# Mutating a minibinder against a bacterial DUF3387 domain-containing protein

The target is a bacterial DUF3387 domain-containing protein.

Target sequence: MAKKGKTDPTPTEAQVEQYEMLYPILTNLLVETKELSKKKPDNPLNKLKVQMVNKILLQVKDVLANDPALQFLDMLDDETLPSNSDAVFIIAQYEAAMEQFRSKHYYQDKNTYKMRWHTK

Starting binder: SISRETLERILREAYDLNEELLAVFGSDADDPDPDEESRANRRAFLKAIRDYVERIADRLRAL

Modelled complex:
């Protein structure tokens, strides 16, 4: 139960740095996948891309290790290879979870008006 | 504050991701109909990753 309390644990500085690395990668990955999906929604991703996407998604799960959203986040299937549209659906869930994570732990400092992370 | 060891680990992870992303996303192989907008988006994607790697390296130098 320690990982799923009503108030999520404050992230560490290392988790925040990993978030900062991964969030733009994840956002741009979603843009790229959406562009491919507009052209050919039913085309499968190639295996190297599935493997690379899964490496990114796994690292996102590490950032979200204590977040309740983790239990709903699936990996891409690297045996049957998802379509572009399936990949968009899965990746978008991770992006939404990362946005929610930021909204819970990222705040405006009332004295300086700068945005800051709550870290432990 | 973040430790030197933690920044070094993050930098190695960022370098590894950058190299893998270049290998996978550096070409139009999976794009059945590439256009200039798609290529520009891909260039911006790869640049954003390189910019992040440079920022972490700069922070490590400042320790």
């Amino acid at each position: 139960m320690a990982k799923k309390g009503k108030t999520d644990p404050t992230p560490t500085e290392a988790q925040v740095e990993q978030y900062e690395m991964l969030y733009p990668i994840l956002t741009n990955l979603l843009v790229e996948t959406k562009e491919l999906s507009k052209k050919k929604p039913d085309n499968p991703l190639n295996k190297l891309k599935v493997q690379m996407v899964n490496k990114i998604l796994l690292q996102v799960k590490d950032v979200l290790a204590n977040d309740p959203a983790l239990q709903f986040l699936d990996m891409l299937d690297d045996e049957t290879l998802p379509s572009n549209s399936d990949a968009v659906f899965i990746i978008a869930q991770y992006e939404a979870a990362m946005e929610q994570f930021r909204s819970k732990h990222y705040y405006q400092d009332k004295n300086t008006y700068k945005m800051r992370w709550h870290t432990k | 504050s973040i430790s030197r060891e933690t920044l070094e680990r993050i930098l190695r992870e960022a370098y590894d991701l950058n190299e893998e992303l270049l290998a996978v996303f550096g070409s139009d192989a999976d794009d059945p109909d590439p256009d200039e907008e798609s290529r520009a988006n891909r260039r911006a994607f790869l640049k954003a990753i390189r910019d992040y790697v440079e920022r972490i390296a700069d922070r490590l130098r400042a320790l």

All structures and effects on binding are computational predictions, not measurements.

## D30G+P34N

Both mutations lie in the binder's interhelical loop. D30 hydrogen-bonds to target N46 and forms a salt bridge with target K49, while P34 grazes target K39.

The variant is predicted to diminish binding, and it cannot be placed reliably on the target. Lost polar contacts or a floppier loop could be responsible. The starting binder remains the reference, the best design so far.

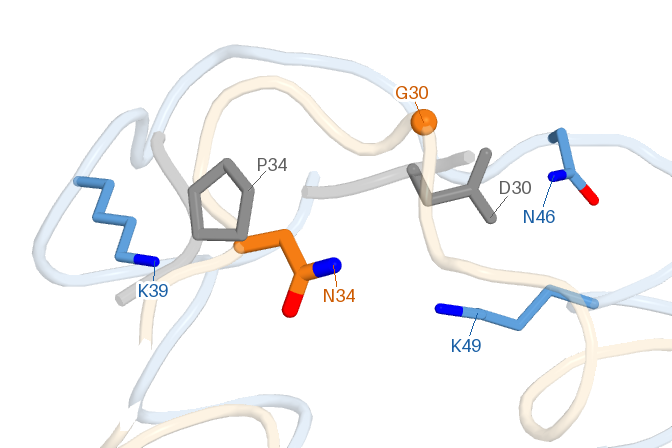
D30G+P34N laid onto the earlier pose near target K39, N46 and K49, with old side chains gray, new ones orange and target residues blue. Throughout, dashed lines are the polar contacts of just the one model drawn; the description keeps to bonds found in a majority of the models.

## R42K

R42, in the binder's second helix, forms a salt bridge with target E32.

The mutation is predicted to be neutral and is not kept. Lysine preserves the bridge and lies against E32, suggesting that either positive side chain serves.

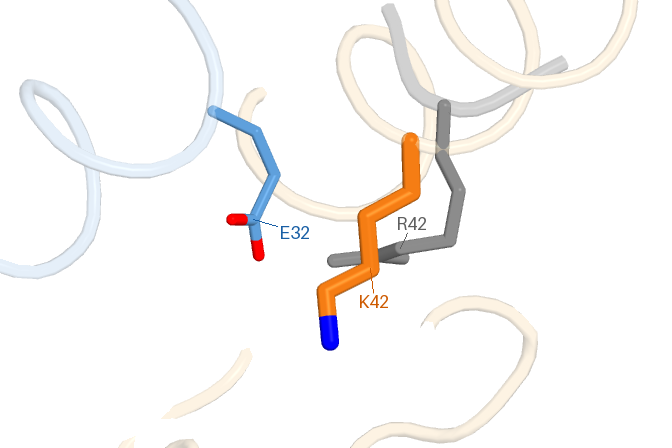
R42K beside target E32.

## F25L

In the binder's first helix, F25 rests against target L29, E32 and K49.

The modelled interaction gets weaker, so F25 stays. No dependable pose emerges, but leucine may be too small to cover the surface that the ring spans.

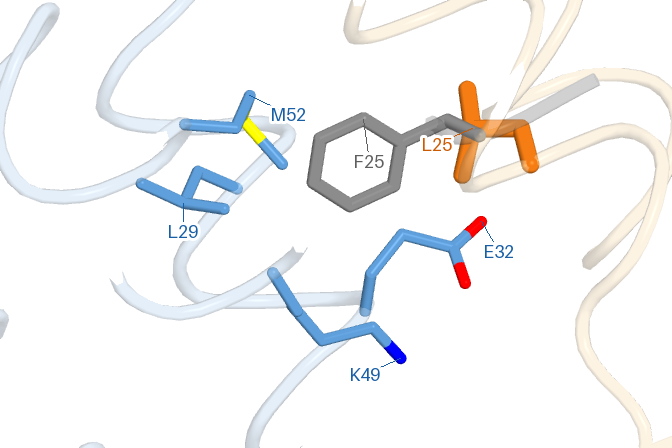
F25L with target L29, E32, K49 and M52.

## Y52F+I56V

On the second helix, Y52 hydrogen-bonds to the backbone of target E17 and contacts target E20 and M21. Binder I56 only brushes target E17.

Predicted binding is essentially unchanged, and the reference stands. F52 retains the M21 contact, while V56 makes no lasting one. The tyrosine's hydrogen bond appears dispensable.

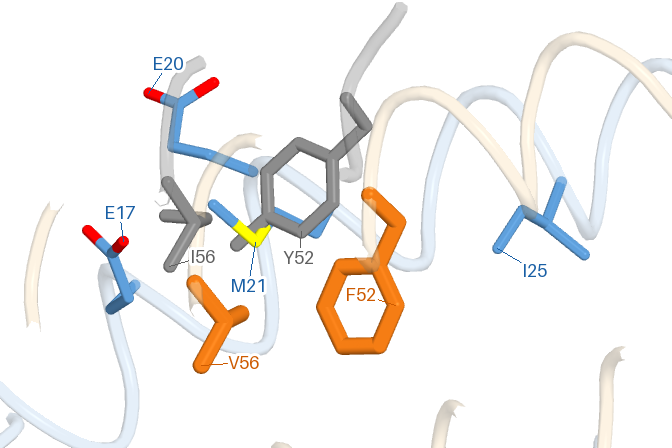
Y52F+I56V near target E17, E20, M21 and I25.

## E20D

Binder E20, in the first helix, lies against target M52 and K55 and forms a salt bridge with the lysine.

This variant is predicted to be neutral and is set aside. Aspartate keeps the bridge and the M52 contact, so a shorter acid seems adequate here.

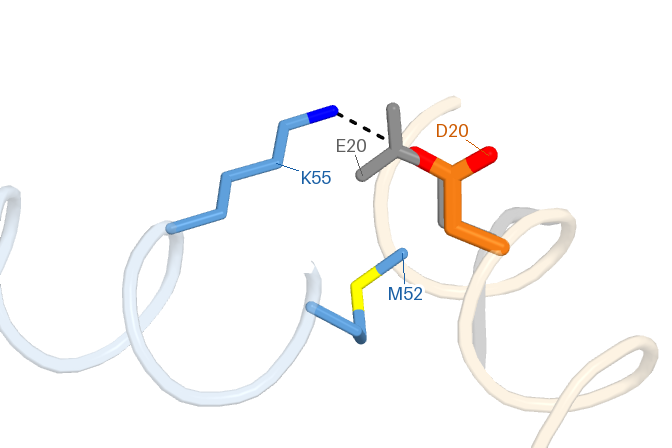
E20D with target M52 and K55.

## F45W+Y52F

Both sites are on the second helix. F45 touches target I25 and N28, and Y52 hydrogen-bonds to the backbone of target E17.

The pair is predicted to boost binding greatly and becomes the reference. W45 contacts N28, and F52 lies across target E17, E20 and M21. Binder R55 gains a salt bridge to target E17, while the binder's loop loses some contacts. The rings may seat the helix better, but neither mutation is tested alone.

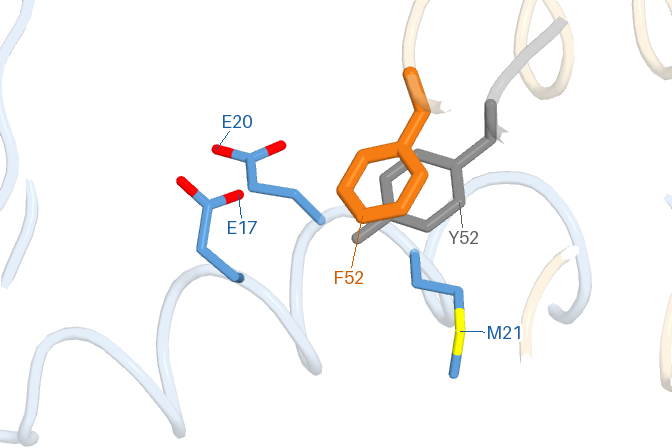
Y52F with target E17, E20 and M21.

## E20Q+R55M

Binder E20 forms a salt bridge with target K55, and binder R55, on the second helix, forms one with target E17.

The modelled interaction becomes much weaker, and both mutations are dropped. Q20 offers the lysine a hydrogen bond instead, and M55 hardly reaches E17. The bridge from binder R59 to target E13 also disappears. Lost charge pairing is the likely cause, though each mutation's share is unknown.

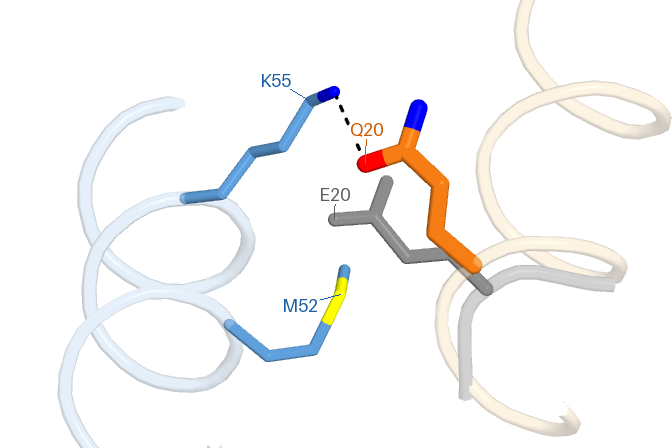
E20Q beside target M52 and K55.

## L17W+F52W

Binder L17, on the first helix, contacts target M21, I25 and K55. Binder F52 covers target E17, E20 and M21.

This variant is predicted to be strongly deleterious and is discarded. W17 reaches target L22 and Q59, but W52 loses E17. Binder E13 and A14 leave target M21, and the binder's R55 bridge breaks. Two bulky rings probably crowd the area around M21.

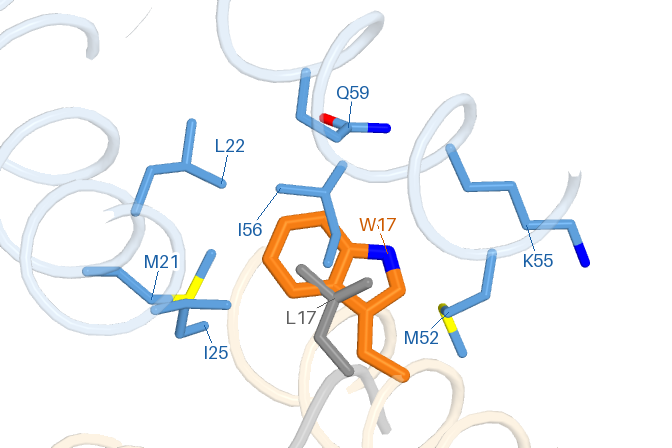
L17W among target M21, L22, I25, M52, K55, I56 and Q59.

## V24L

Late in the first helix, V24 sits against target K49 and M52.

Predicted binding falls sharply, so valine stays. Leucine keeps both contacts and adds target L48, but binder L21 loses target I25. The longer side chain may prop the helix away from the target.

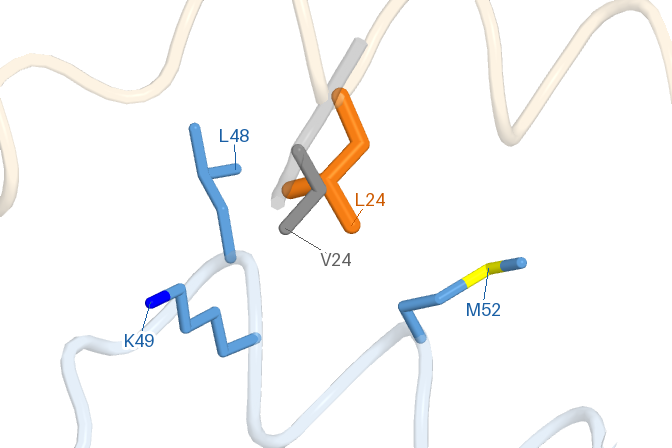
V24L with target L48, K49 and M52.

## A48K

A48, midway along the binder's second helix, touches target P24.

The mutation is predicted to boost binding and joins the reference. K48 still contacts P24 and forms no salt bridge. Elsewhere, binder I2 and I10 gain contact with target E17, and I10 with target M21. A small shift in pose may help, but the lysine's own contacts do not explain the gain.

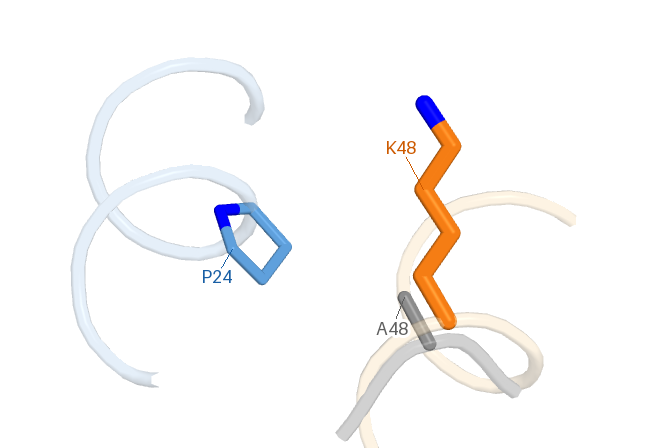
A48K next to target P24.

## I10V+E20D

On the first helix, I10 contacts target E17 and M21, while binder E20 touches target M52 and pairs with target K55.

The modelled interaction gets far weaker, leaving the reference as it is. Both new residues keep those partners, yet binder I2, I49 and I56 each lose a contact. E20D was neutral earlier, which casts suspicion on the smaller V10, although the surrounding sequence has since changed.

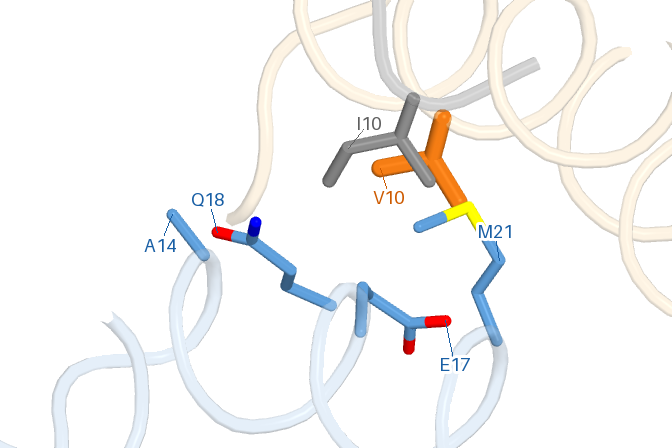
I10V near target A14, E17, Q18 and M21.

## A29V

A29, in the binder's loop, has no persistent contact with the target.

No real change in binding is predicted, and alanine is retained. Valine makes no stable contact either, so its extra carbons presumably have nothing to grip.

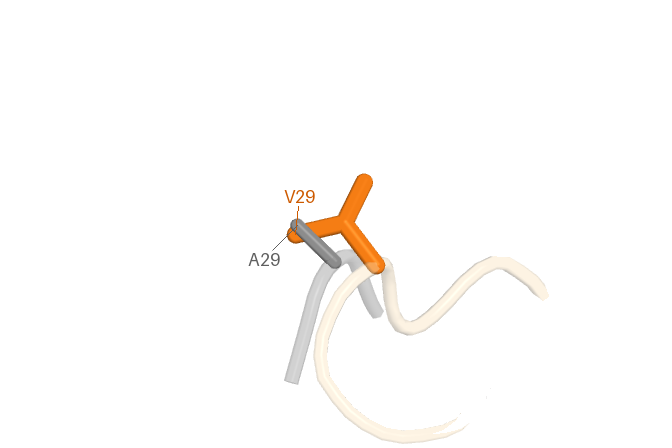
A29V, with no target residue close enough to draw.

## S38H

Near the start of the second helix, S38 makes only glancing contact with target E35.

The variant is predicted to be beneficial and becomes the reference. H38 hydrogen-bonds to target E32 and rests against both E32 and E35. A larger hydrogen-bond donor seems to suit this acidic patch.

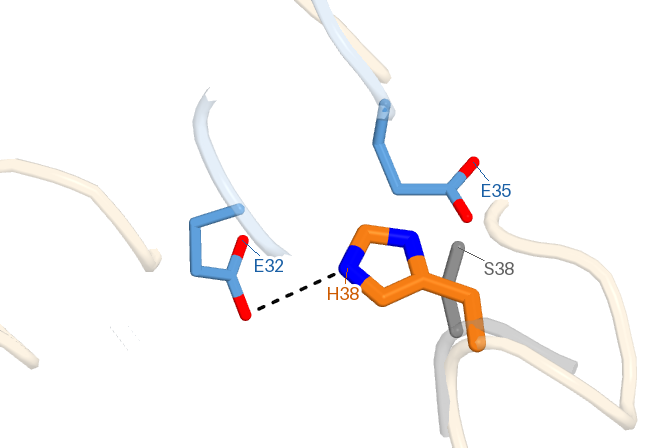
S38H with target E32 and E35.

## F52I

In the reference, binder F52 lies against target E20 and M21.

Isoleucine is predicted to diminish binding severely and is not adopted. It contacts target M21 and P24, while several first-helix contacts rearrange, including the loss of binder V24 against target M52. A branched side chain probably cannot supply the flat face of a ring.

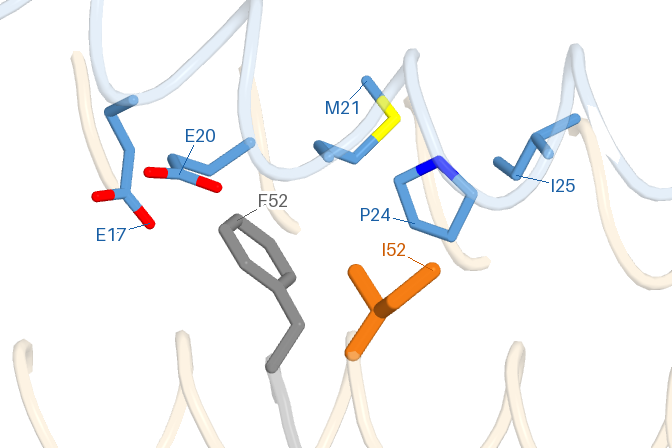
F52I near target E17, E20, M21, P24 and I25.

## N41V

N41, on the second helix, touches target V31.

The modelled interaction holds about level, so asparagine remains. Valine also touches V31, binder L21 gains target N28, and binder H38 loses its packing against target E32. These small changes may cancel out.

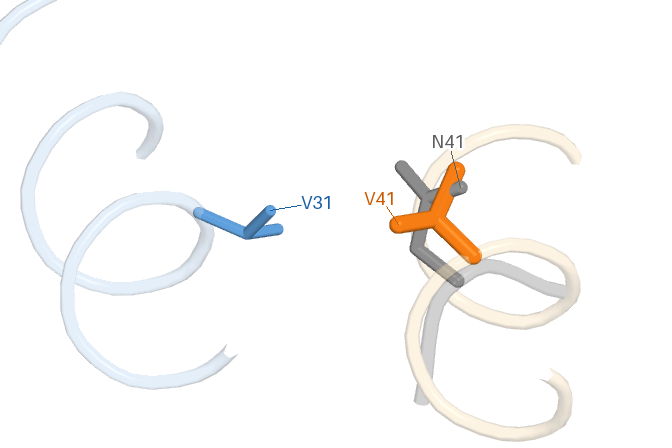
N41V beside target V31.

## R9K

R9, early in the first helix, hydrogen-bonds to target Q18.

The swap is predicted to be neutral and is not carried forward. Lysine finds no regular partner, suggesting that this hydrogen bond contributes little.

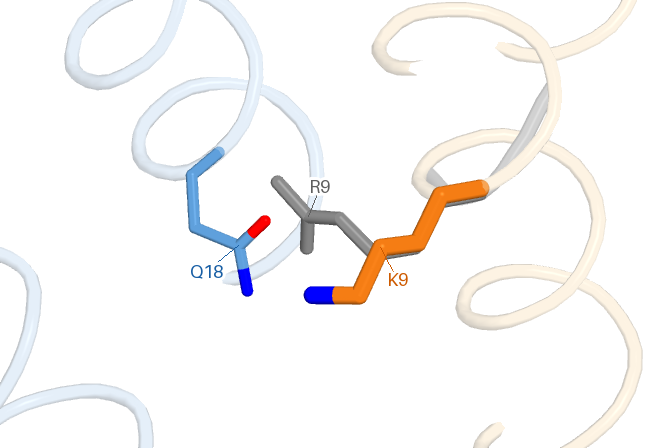
R9K near target Q18.

## W45F+I49G

These residues sit one turn apart on the second helix. W45 contacts target N28, and binder I49 contacts target P24 and I25.

The modelled interaction gets stronger, making this variant the reference. F45, the starting residue restored, touches target N28 and E32 and makes a backbone hydrogen bond with N28, which G49 just skims. Binder L7 gains target E17, and I10 trades target M21 for A14 and Q18. Less bulk may let the helix settle closer, though neither mutation can be credited separately.

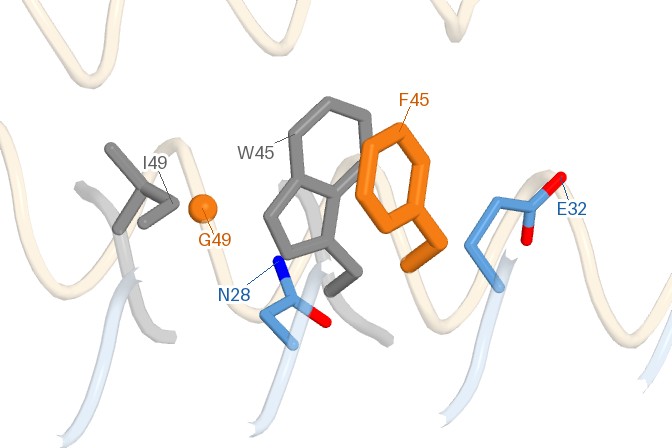
W45F+I49G near target N28 and E32, with the old binder laid onto the new pose.

## The resulting design

Best binder overall: SISRETLERILREAYDLNEELLAVFGSDADDPDPDEEHRANRRAFLKKGRDFVERIADRLRAL

It differs from the start by S38H+A48K+I49G+Y52F. Its interface is modelled with confidence, and it is predicted to bind far better than the starting binder.

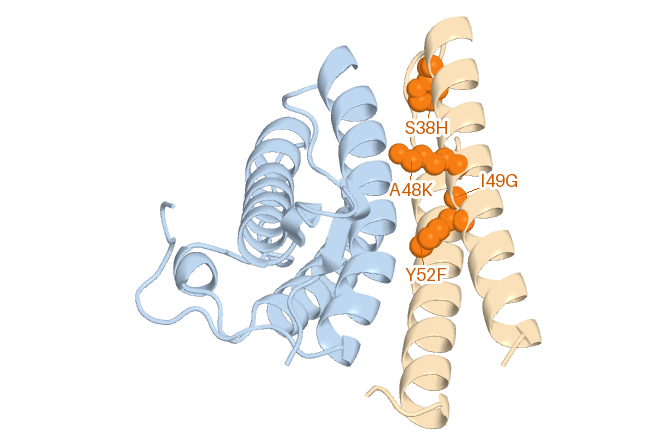
The final complex, with the target pale blue, the binder pale orange and side chains that differ from the start as orange spheres.

## What the predictions favor

The predictions favor a closely fitted hydrophobic face over target M21, I25, L29 and M52. Binder L17, L21, V24, F25 and F52 carry much of it, with I10 beside target A14, E17 and Q18. Positions 25 and 52 favor a six-membered aromatic ring, and position 24 favors valine over leucine. On the second helix, F45 with G49 fares better than W45 with I49.

Around this core, the models favor complementary charges: an acid at binder position 20 for target K55, and a positive residue at 42 for target E32. D30, which hydrogen-bonds to target N46, is worth preserving along with P34. H38 and K48 each improve predicted binding, although H38 has no steady contact in the final pose. The substitutions tried at binder positions 9, 29 and 41 make little difference.

The changes to avoid are aliphatic replacements for F25 or F52, leucine at 24, paired tryptophans at 17 and 52, neutralizing 20 and 55 together, and shortening 10 and 20 together.